Student: How does a binder cover a helical surface where oily side chains lie among histidines and charged groups? The target is the lactose/cellobiose-specific IIA subunit of a Pelosinus phosphotransferase system.

Target sequence: MEHIAFTLILHAGNARSYCFEALNFARIGKHKEAFECLNESTKELQKAHTLQTNLLQTEAKGEKQEMNLLVVHAQDHLMNALLARDLIKEMIGMIQERSS

The starting minibinder, 86 residues long: SEKKRFLLRFLAVLEEHYEEERSHLALMREVLQEIVADRLRRTGDEERAARESAAVEAMYEFMRTGAERTYRTKRRKAEELLRAEQ

Structure prediction before any mutation:
Amino acid sequence: MEHIAFTLILHAGNARSYCFEALNFARIGKHKEAFECLNESTKELQKAHTLQTNLLQTEAKGEKQEMNLLVVHAQDHLMNALLARDLIKEMIGMIQERSS
Amino acid sequence: SEKKRFLLRFLAVLEEHYEEERSHLALMREVLQEIVADRLRRTGDEERAARESAAVEAMYEFMRTGAERTYRTKRRKAEELLRAEQ
Repeated sequence: MEHIAFTLILHAGNARSYCFEALNFARIGKHKEAFECLNESTKELQKAHTLQTNLLQTEAKGEKQEMNLLVVHAQDHLMNALLARDLIKEMIGMIQERSS
Repeated sequence: SEKKRFLLRFLAVLEEHYEEERSHLALMREVLQEIVADRLRRTGDEERAARESAAVEAMYEFMRTGAERTYRTKRRKAEELLRAEQ
């Protein structure tokens, strides 16, 4: 349980970092590199989503408050990464309109 | 104890995530203001640029304070559990 939650946090964090790296590439006109980073972000989100599903199916009976706190944080981290990806895709689109 | 070690690890992860989130929000704000500035240069529409810039700042402040509140809530909970462990 603990390992699954921390691993979920890792992949969600990687996905978020790839999103912001994509934004930096798009900002300087490197759109191919930006899309490659978005693809890597998507791969990380797929891994995080699989772990989320496993976590929900194997969730311990909730007697340990510290584990519940970790699970809540892992879930928040994944949702933040998903939102960041959606927002950054829109921002990259706006940047591309500017430079065309 | 094992519980204490777990909570300290959680706090370290929480702090790292919060620091990254703050940095990412600042970057998002910066890029959005660049987009507004570029549009102003192309169109000369100063009234639109002022509205858009203010909207970016309001969005940034809203997201920044939300992130801070979420971080503080989780930190407080972990610290309460640590105190109960001692």

Tutor: It has to bury the oily groups while leaving the polar ones with partners or water. This binder contacts the target mainly through its first helix, with help from the second. All structures and outcomes here are computed predictions, and real binding may differ.

Student: Give me a call on the binder edits Glu30Ala and Ile35Thr: keep, cut or indifferent?

Tutor: Cut; predicted binding worsens. On the first helix, Glu30 forms a salt bridge with target Arg27, and Ile35 rests against target Ile95. Neither replacement is placed reliably, so blaming the lost charge or oily surface is only an inference.

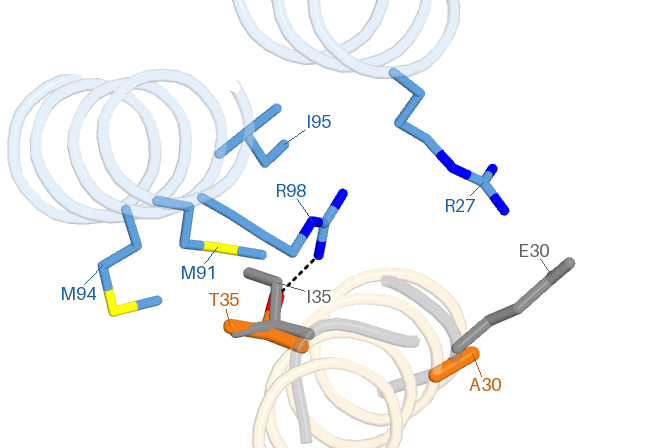
Binder edits Glu30Ala and Ile35Thr near target Arg27 and Ile95, with old side chains gray, new ones orange and target residues blue. In every panel, a dashed line is a polar contact in that particular model; some don't hold up in repeat predictions, and the text doesn't count them.

Student: Say we engineer in Phe6Met and Thr70Arg. Gain, loss or no real change?

Tutor: A predicted gain, making this the working design. Binder Met6 retains target Glu2, Phe6 and Glu66 but gives up Leu70 and, in this model, Met67. On the second helix, Arg70 grazes target Asp76 as threonine does, and also Asn80. These contacts don't clearly explain the gain.

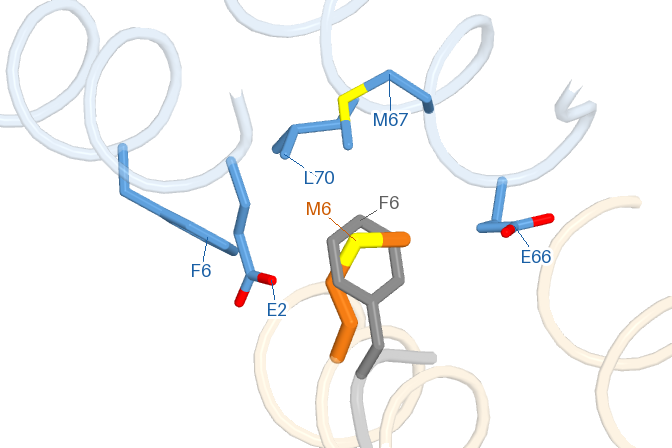
Phe6Met among target Glu2, Phe6, Glu66, Met67 and Leu70.

Student: Do Arg70Gly and Leu81Phe leave binding intact?

Tutor: No, they are expected to impair it. Phe81 adds target Leu69 to leucine's partners, Gln65 and Glu66, while Gly70 loses arginine's faint contacts. Glycine may loosen the second helix, though either edit could be responsible.

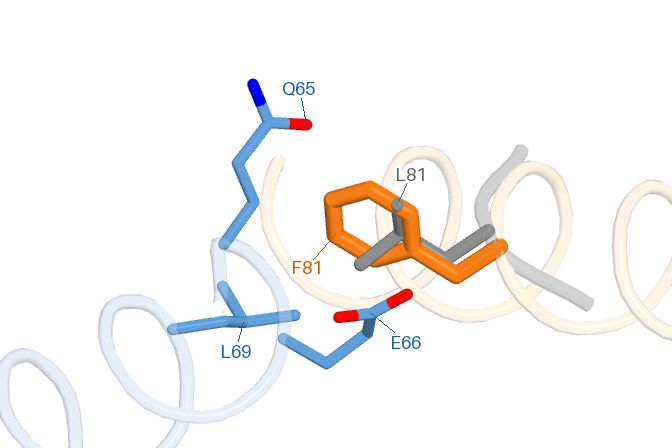
Leu81Phe beside target Gln65, Glu66 and Leu69.

Student: Gain, loss or no change from Val31His?

Tutor: A large predicted loss. Val31 nestles among target Leu23, Arg27 and Met91. Histidine's placement is uncertain, but a larger, polar ring probably fits this mostly oily spot poorly.

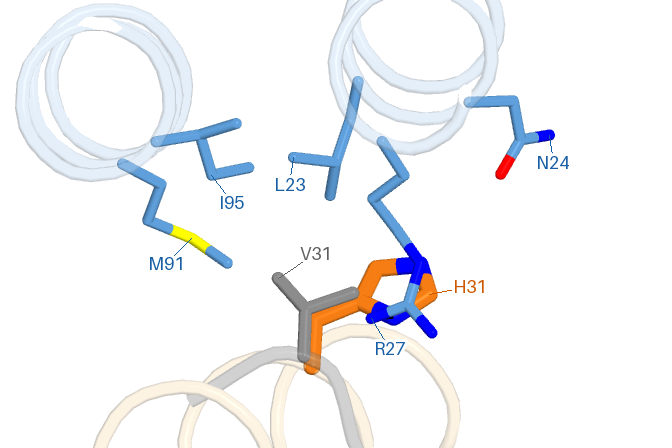
Val31His near target Leu23, Arg27 and Met91.

Student: Is His17Asp better, worse or the same as the working design?

Tutor: Better, by prediction, and it carries forward. Midway along the first helix, both residues hydrogen-bond to target His73 and contact His77, though aspartate leaves Ile9. Binder Leu14 and Leu27 also gain contact with target His73 and Phe20, respectively. A compact carboxylate may suit the histidines, which can donate hydrogen bonds.

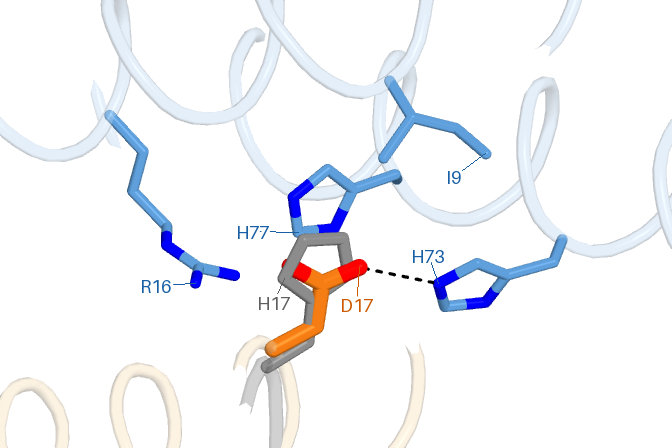
His17Asp near target Ile9, His73 and His77.

Student: Is Asp17Met with Glu20Asn an upgrade?

Tutor: No, a steep predicted downgrade. Met17 lies against target Ile9 and His77, but target His73 loses both that hydrogen bond and its contact with binder Leu14. Asn20 drops glutamate's light touch on target Arg16 and Ser17. Oily contact may be a poor substitute for polar pairing here.

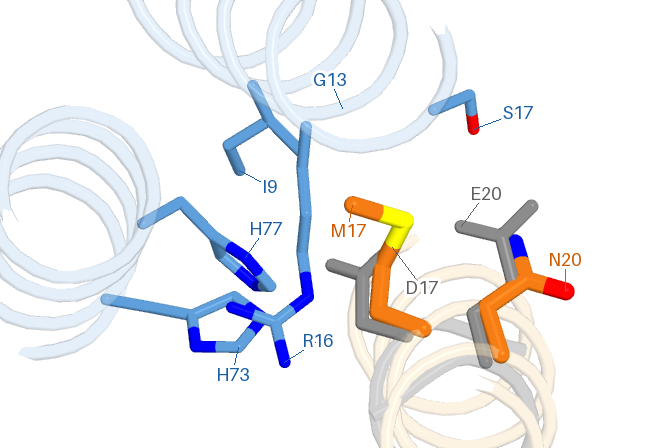
Asp17Met and Glu20Asn near target Ile9, Arg16, Ser17, His73 and His77.

Student: Your call on Ala78Leu with Leu81Met?

Tutor: Indifferent; modelled binding is flat, so neither is adopted. Leu78 meets target Leu69 more fully than alanine, and Met81 retains target Gln65 and Glu66. Meanwhile binder Lys74 leaves Leu69 and binder Lys77 loses its hydrogen bond to Gln65, perhaps cancelling any benefit.

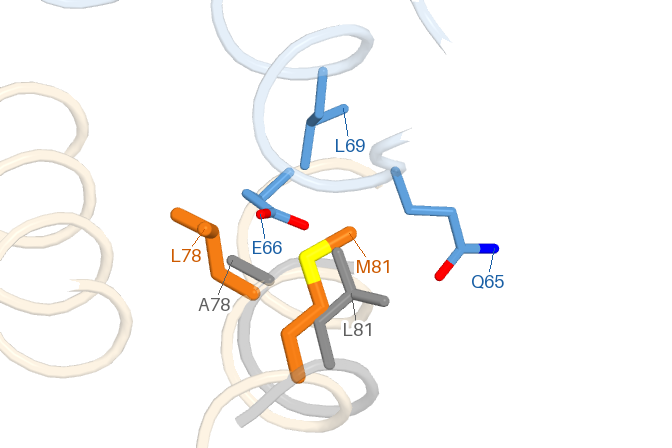
Ala78Leu and Leu81Met beside target Gln65, Glu66 and Leu69.

Student: Say we introduce Asp17Leu and Lys77Asn. What happens?

Tutor: A large computed loss. Leu17 touches target His77, but its side chain cannot hydrogen-bond to His73. The shorter Asn77 loses lysine's bond to target Gln65 and only skims Leu69. Both missing bonds may matter.

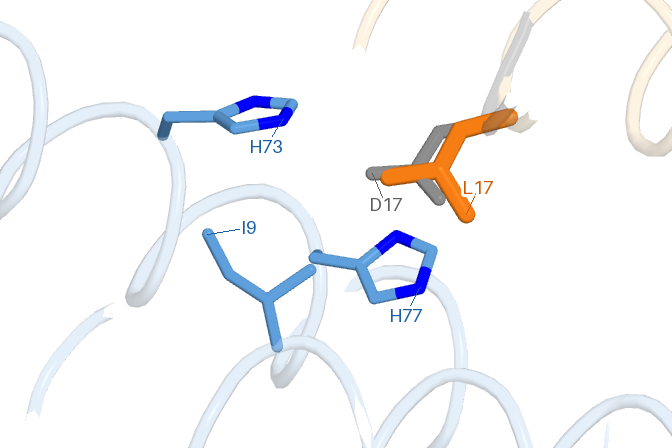
Asp17Leu near target Ile9, His73 and His77.

Student: Do Met6Phe and Asp17Thr leave binding intact?

Tutor: No, predicted binding suffers. The restored phenylalanine trades target Phe6 for Leu70. Thr17 still hydrogen-bonds to target His73 but sits less snugly against it, suggesting that the bond alone may not account for aspartate's advantage.

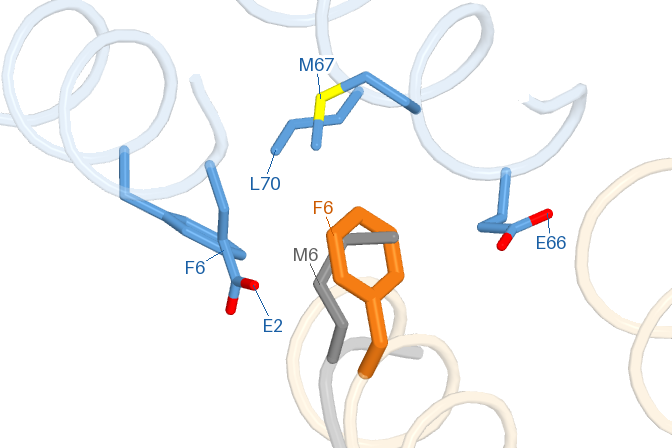
Met6Phe among target Glu2, Phe6, Glu66, Met67 and Leu70.

Student: Gain, loss or no change from Met6Gly with Glu21Gly?

Tutor: A modelled loss. Of methionine's contacts, Gly6 keeps only a trace with target Glu2. Gly21 loses a hydrogen bond to target Asn80 and most contact with Arg16. Glycines may also destabilize the first helix.

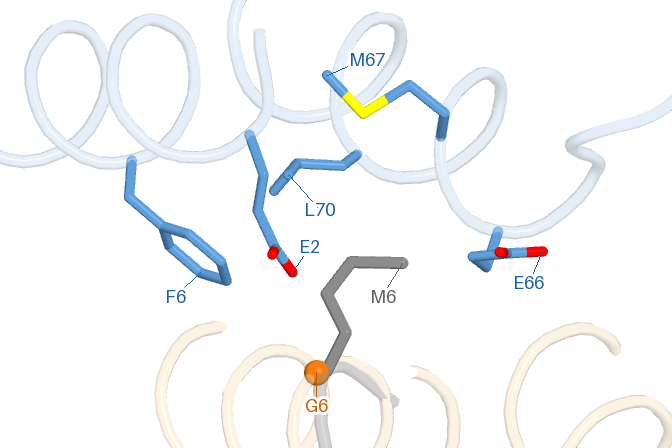
Met6Gly near target Glu2, Phe6, Glu66 and Met67.

Student: Is the design with Glu20Thr and Lys74His better, worse or the same?

Tutor: Worse, as computed. His74 stays against target Leu69 and His73 but lacks lysine's hydrogen bond to His73 and salt bridge to Asp76. Binder position 20 makes only marginal contact either way, so exchanging lysine for a shorter, mostly neutral ring seems the likelier cause.

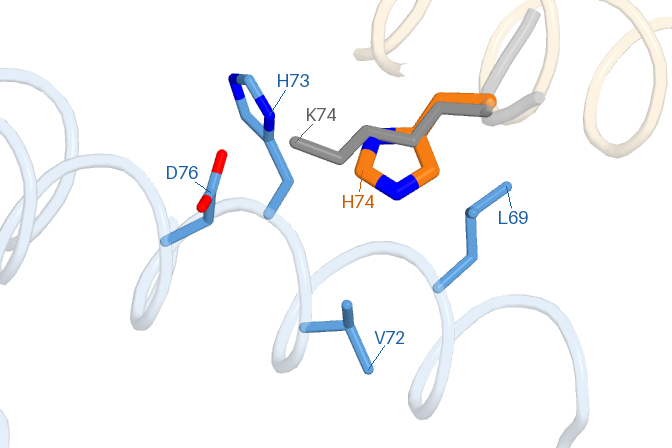
Lys74His beside target Leu69, His73 and Asp76.

Student: Is Ala84Arg an upgrade?

Tutor: No, it is predicted to be a sideways move and isn't retained. Near the binder's end, alanine has no consistent partner, and arginine merely brushes target Gln65.

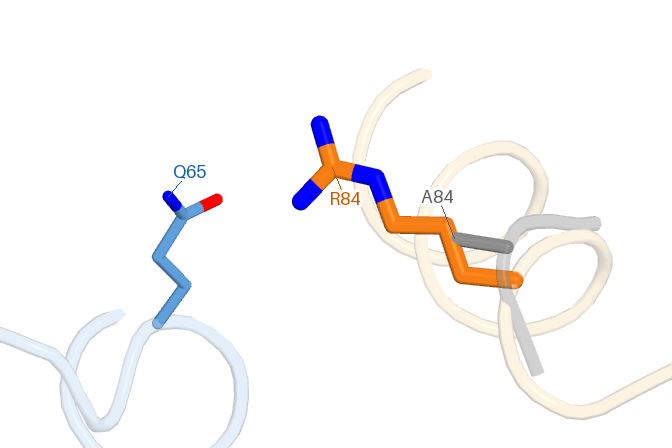
Ala84Arg near target Gln65.

Student: Keep, cut or indifferent on Leu27Tyr with Glu34His?

Tutor: Keep; predicted binding improves, and both join the working design. Tyr27 preserves leucine's contacts with target Phe20 and Asn24, reaches Leu23 and Arg27, and hydrogen-bonds to Asn24 and Arg27. His34 gives up glutamate's salt bridge to that arginine. A hydroxyl-tipped ring plausibly suits this mixed patch, though neither edit is tested alone.

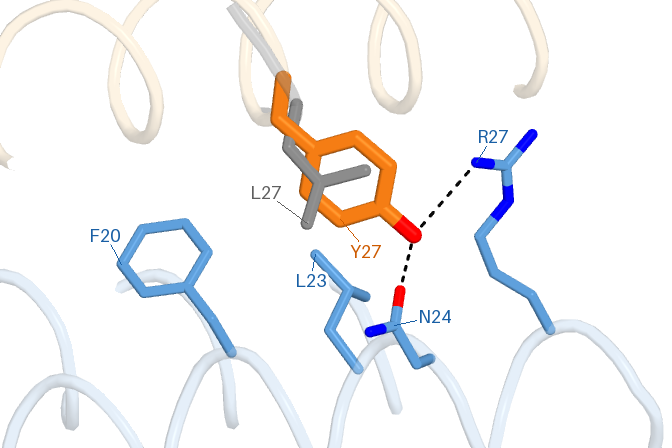
Leu27Tyr among target Phe20, Leu23, Asn24 and Arg27.

Student: Say we add Met6Ile and Phe10Met. Gain, loss or neither?

Tutor: No real change is expected, so the working design stands. Ile6 keeps target Glu2 but leaves Glu66 and Met67; Met10 keeps target Leu69 and Leu70 but leaves His73. Binder Lys3 also loses its salt bridge to Glu66. The contacts don't explain this tolerance.

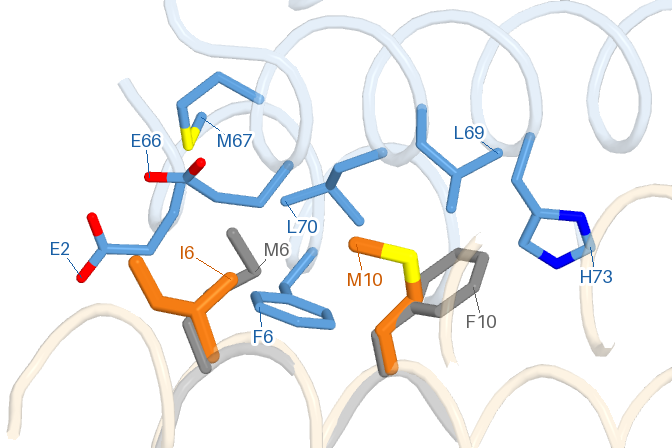
Met6Ile and Phe10Met near target Glu2, Glu66, Leu69, Leu70 and His73.

Student: Does Phe10Met with Arg42Gln leave binding intact?

Tutor: Yes, essentially untouched in the prediction, and neither carries forward. Met10 again holds the target leucines without His73, while Gln42 loosens arginine's contact with target Arg98. A flexible oily side chain may suffice at binder position 10.

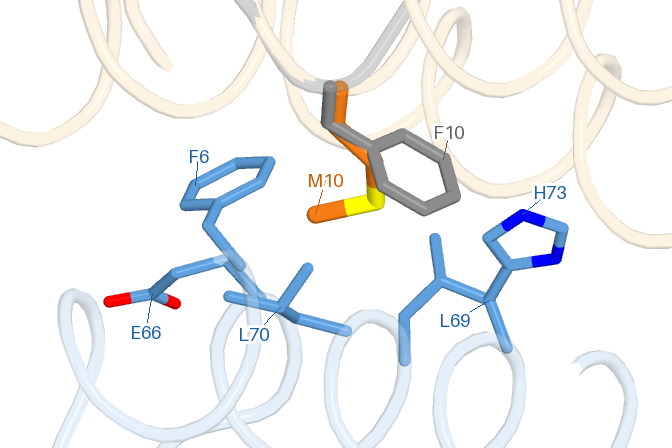
Phe10Met beside target Leu69, Leu70 and His73.

Student: Gain, loss or no change from Lys3Asn with Glu21Arg?

Tutor: A predicted loss. Asn3 forfeits the salt bridge to target Glu66. Glu21 only grazes target Arg16 and Asn80 in the working design; Arg21 hydrogen-bonds to Asn80 but brings positive charge beside Arg16. Lost attraction and new repulsion could both contribute.

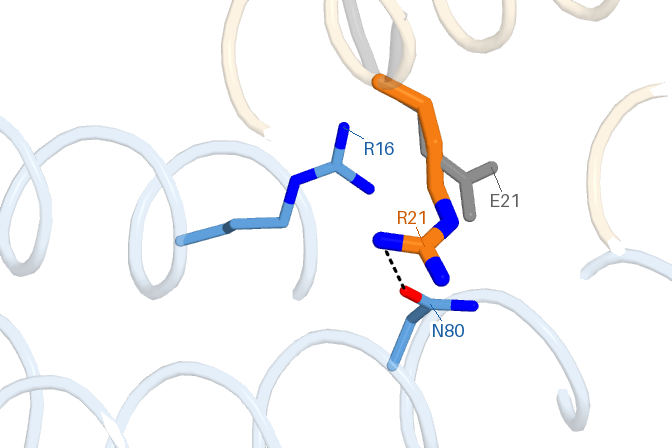
Glu21Arg near target Arg16 and Asn80.

Student: Is Glu20Trp with Glu30Asp better, worse or the same?

Tutor: Worse, as modelled. Trp20 exchanges a hydrogen bond to target Ser17 for contact with Arg16 and Phe20. Binder His24 loses its hold on Arg16, perhaps crowded out by the ring. The shorter Asp30 loses a slight contact with target Arg27.

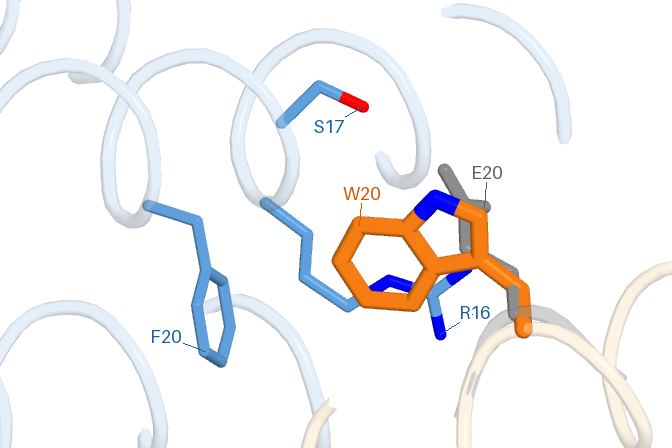
Glu20Trp beside target Arg16, Ser17 and Phe20.

Student: Is Asp17Thr with Leu81His an upgrade?

Tutor: No, a predicted downgrade. Thr17 again keeps the hydrogen bond to target His73 with looser packing. His81 leaves target Gln65 and Glu66 and scarcely reaches Leu69, while binder Met6 and Leu7 also lose Glu66. Either edit could be at fault.

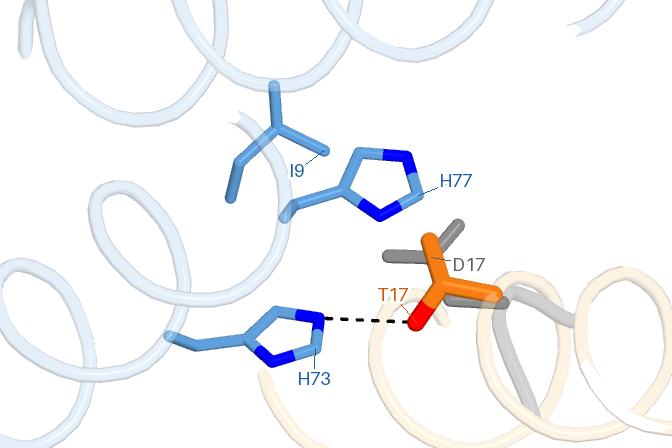
Asp17Thr near target Ile9, His73 and His77.

Student: Which design comes out best overall?

Tutor: The one carrying Phe6Met, His17Asp, Leu27Tyr, Glu34His and Thr70Arg. It is predicted to bind far better than the start, with a confidently modelled interface.

Its sequence: SEKKRMLLRFLAVLEEDYEEERSHLAYMREVLQHIVADRLRRTGDEERAARESAAVEAMYEFMRTGAERRYRTKRRKAEELLRAEQ

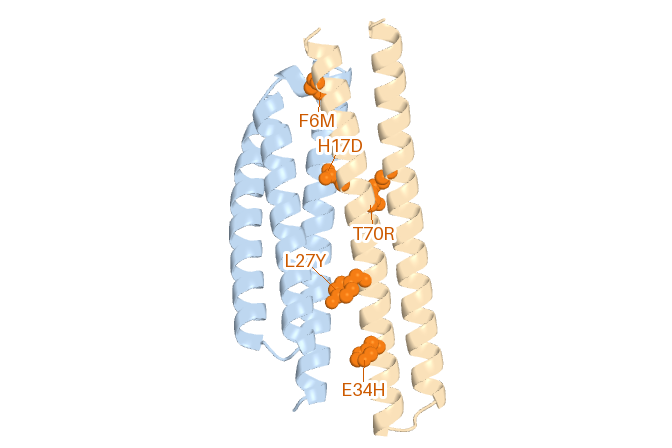
The whole final complex, with the target pale blue, the binder pale orange and side chains that differ from the start as orange spheres.

Student: So what does this target want from a binder?

Tutor: The predictions favor a long helix that matches oily and polar patches in turn. Single edits give the clearest guidance: aspartate at binder position 17, facing target His73 and His77, and a small oily residue like valine at 31, against target Leu23 and Met91.

Paired edits suggest tyrosine at 27 for target Phe20, Asn24 and Arg27, and lysine at 74 for target Asp76. Binder positions 6 and 10 accept more than one oily side chain. Binder His24 bonds to target Arg16, and binder Met28, Leu32 and Ile35 cover the patch around target Met91, though their individual contributions are untested.

The predictions disfavor histidine at 31 and, with less certain blame, oily residues at 17, tryptophan at 20, positive charge at 21 and glycines within the helices. Extra bulk at 78 or 84 brings no evident benefit.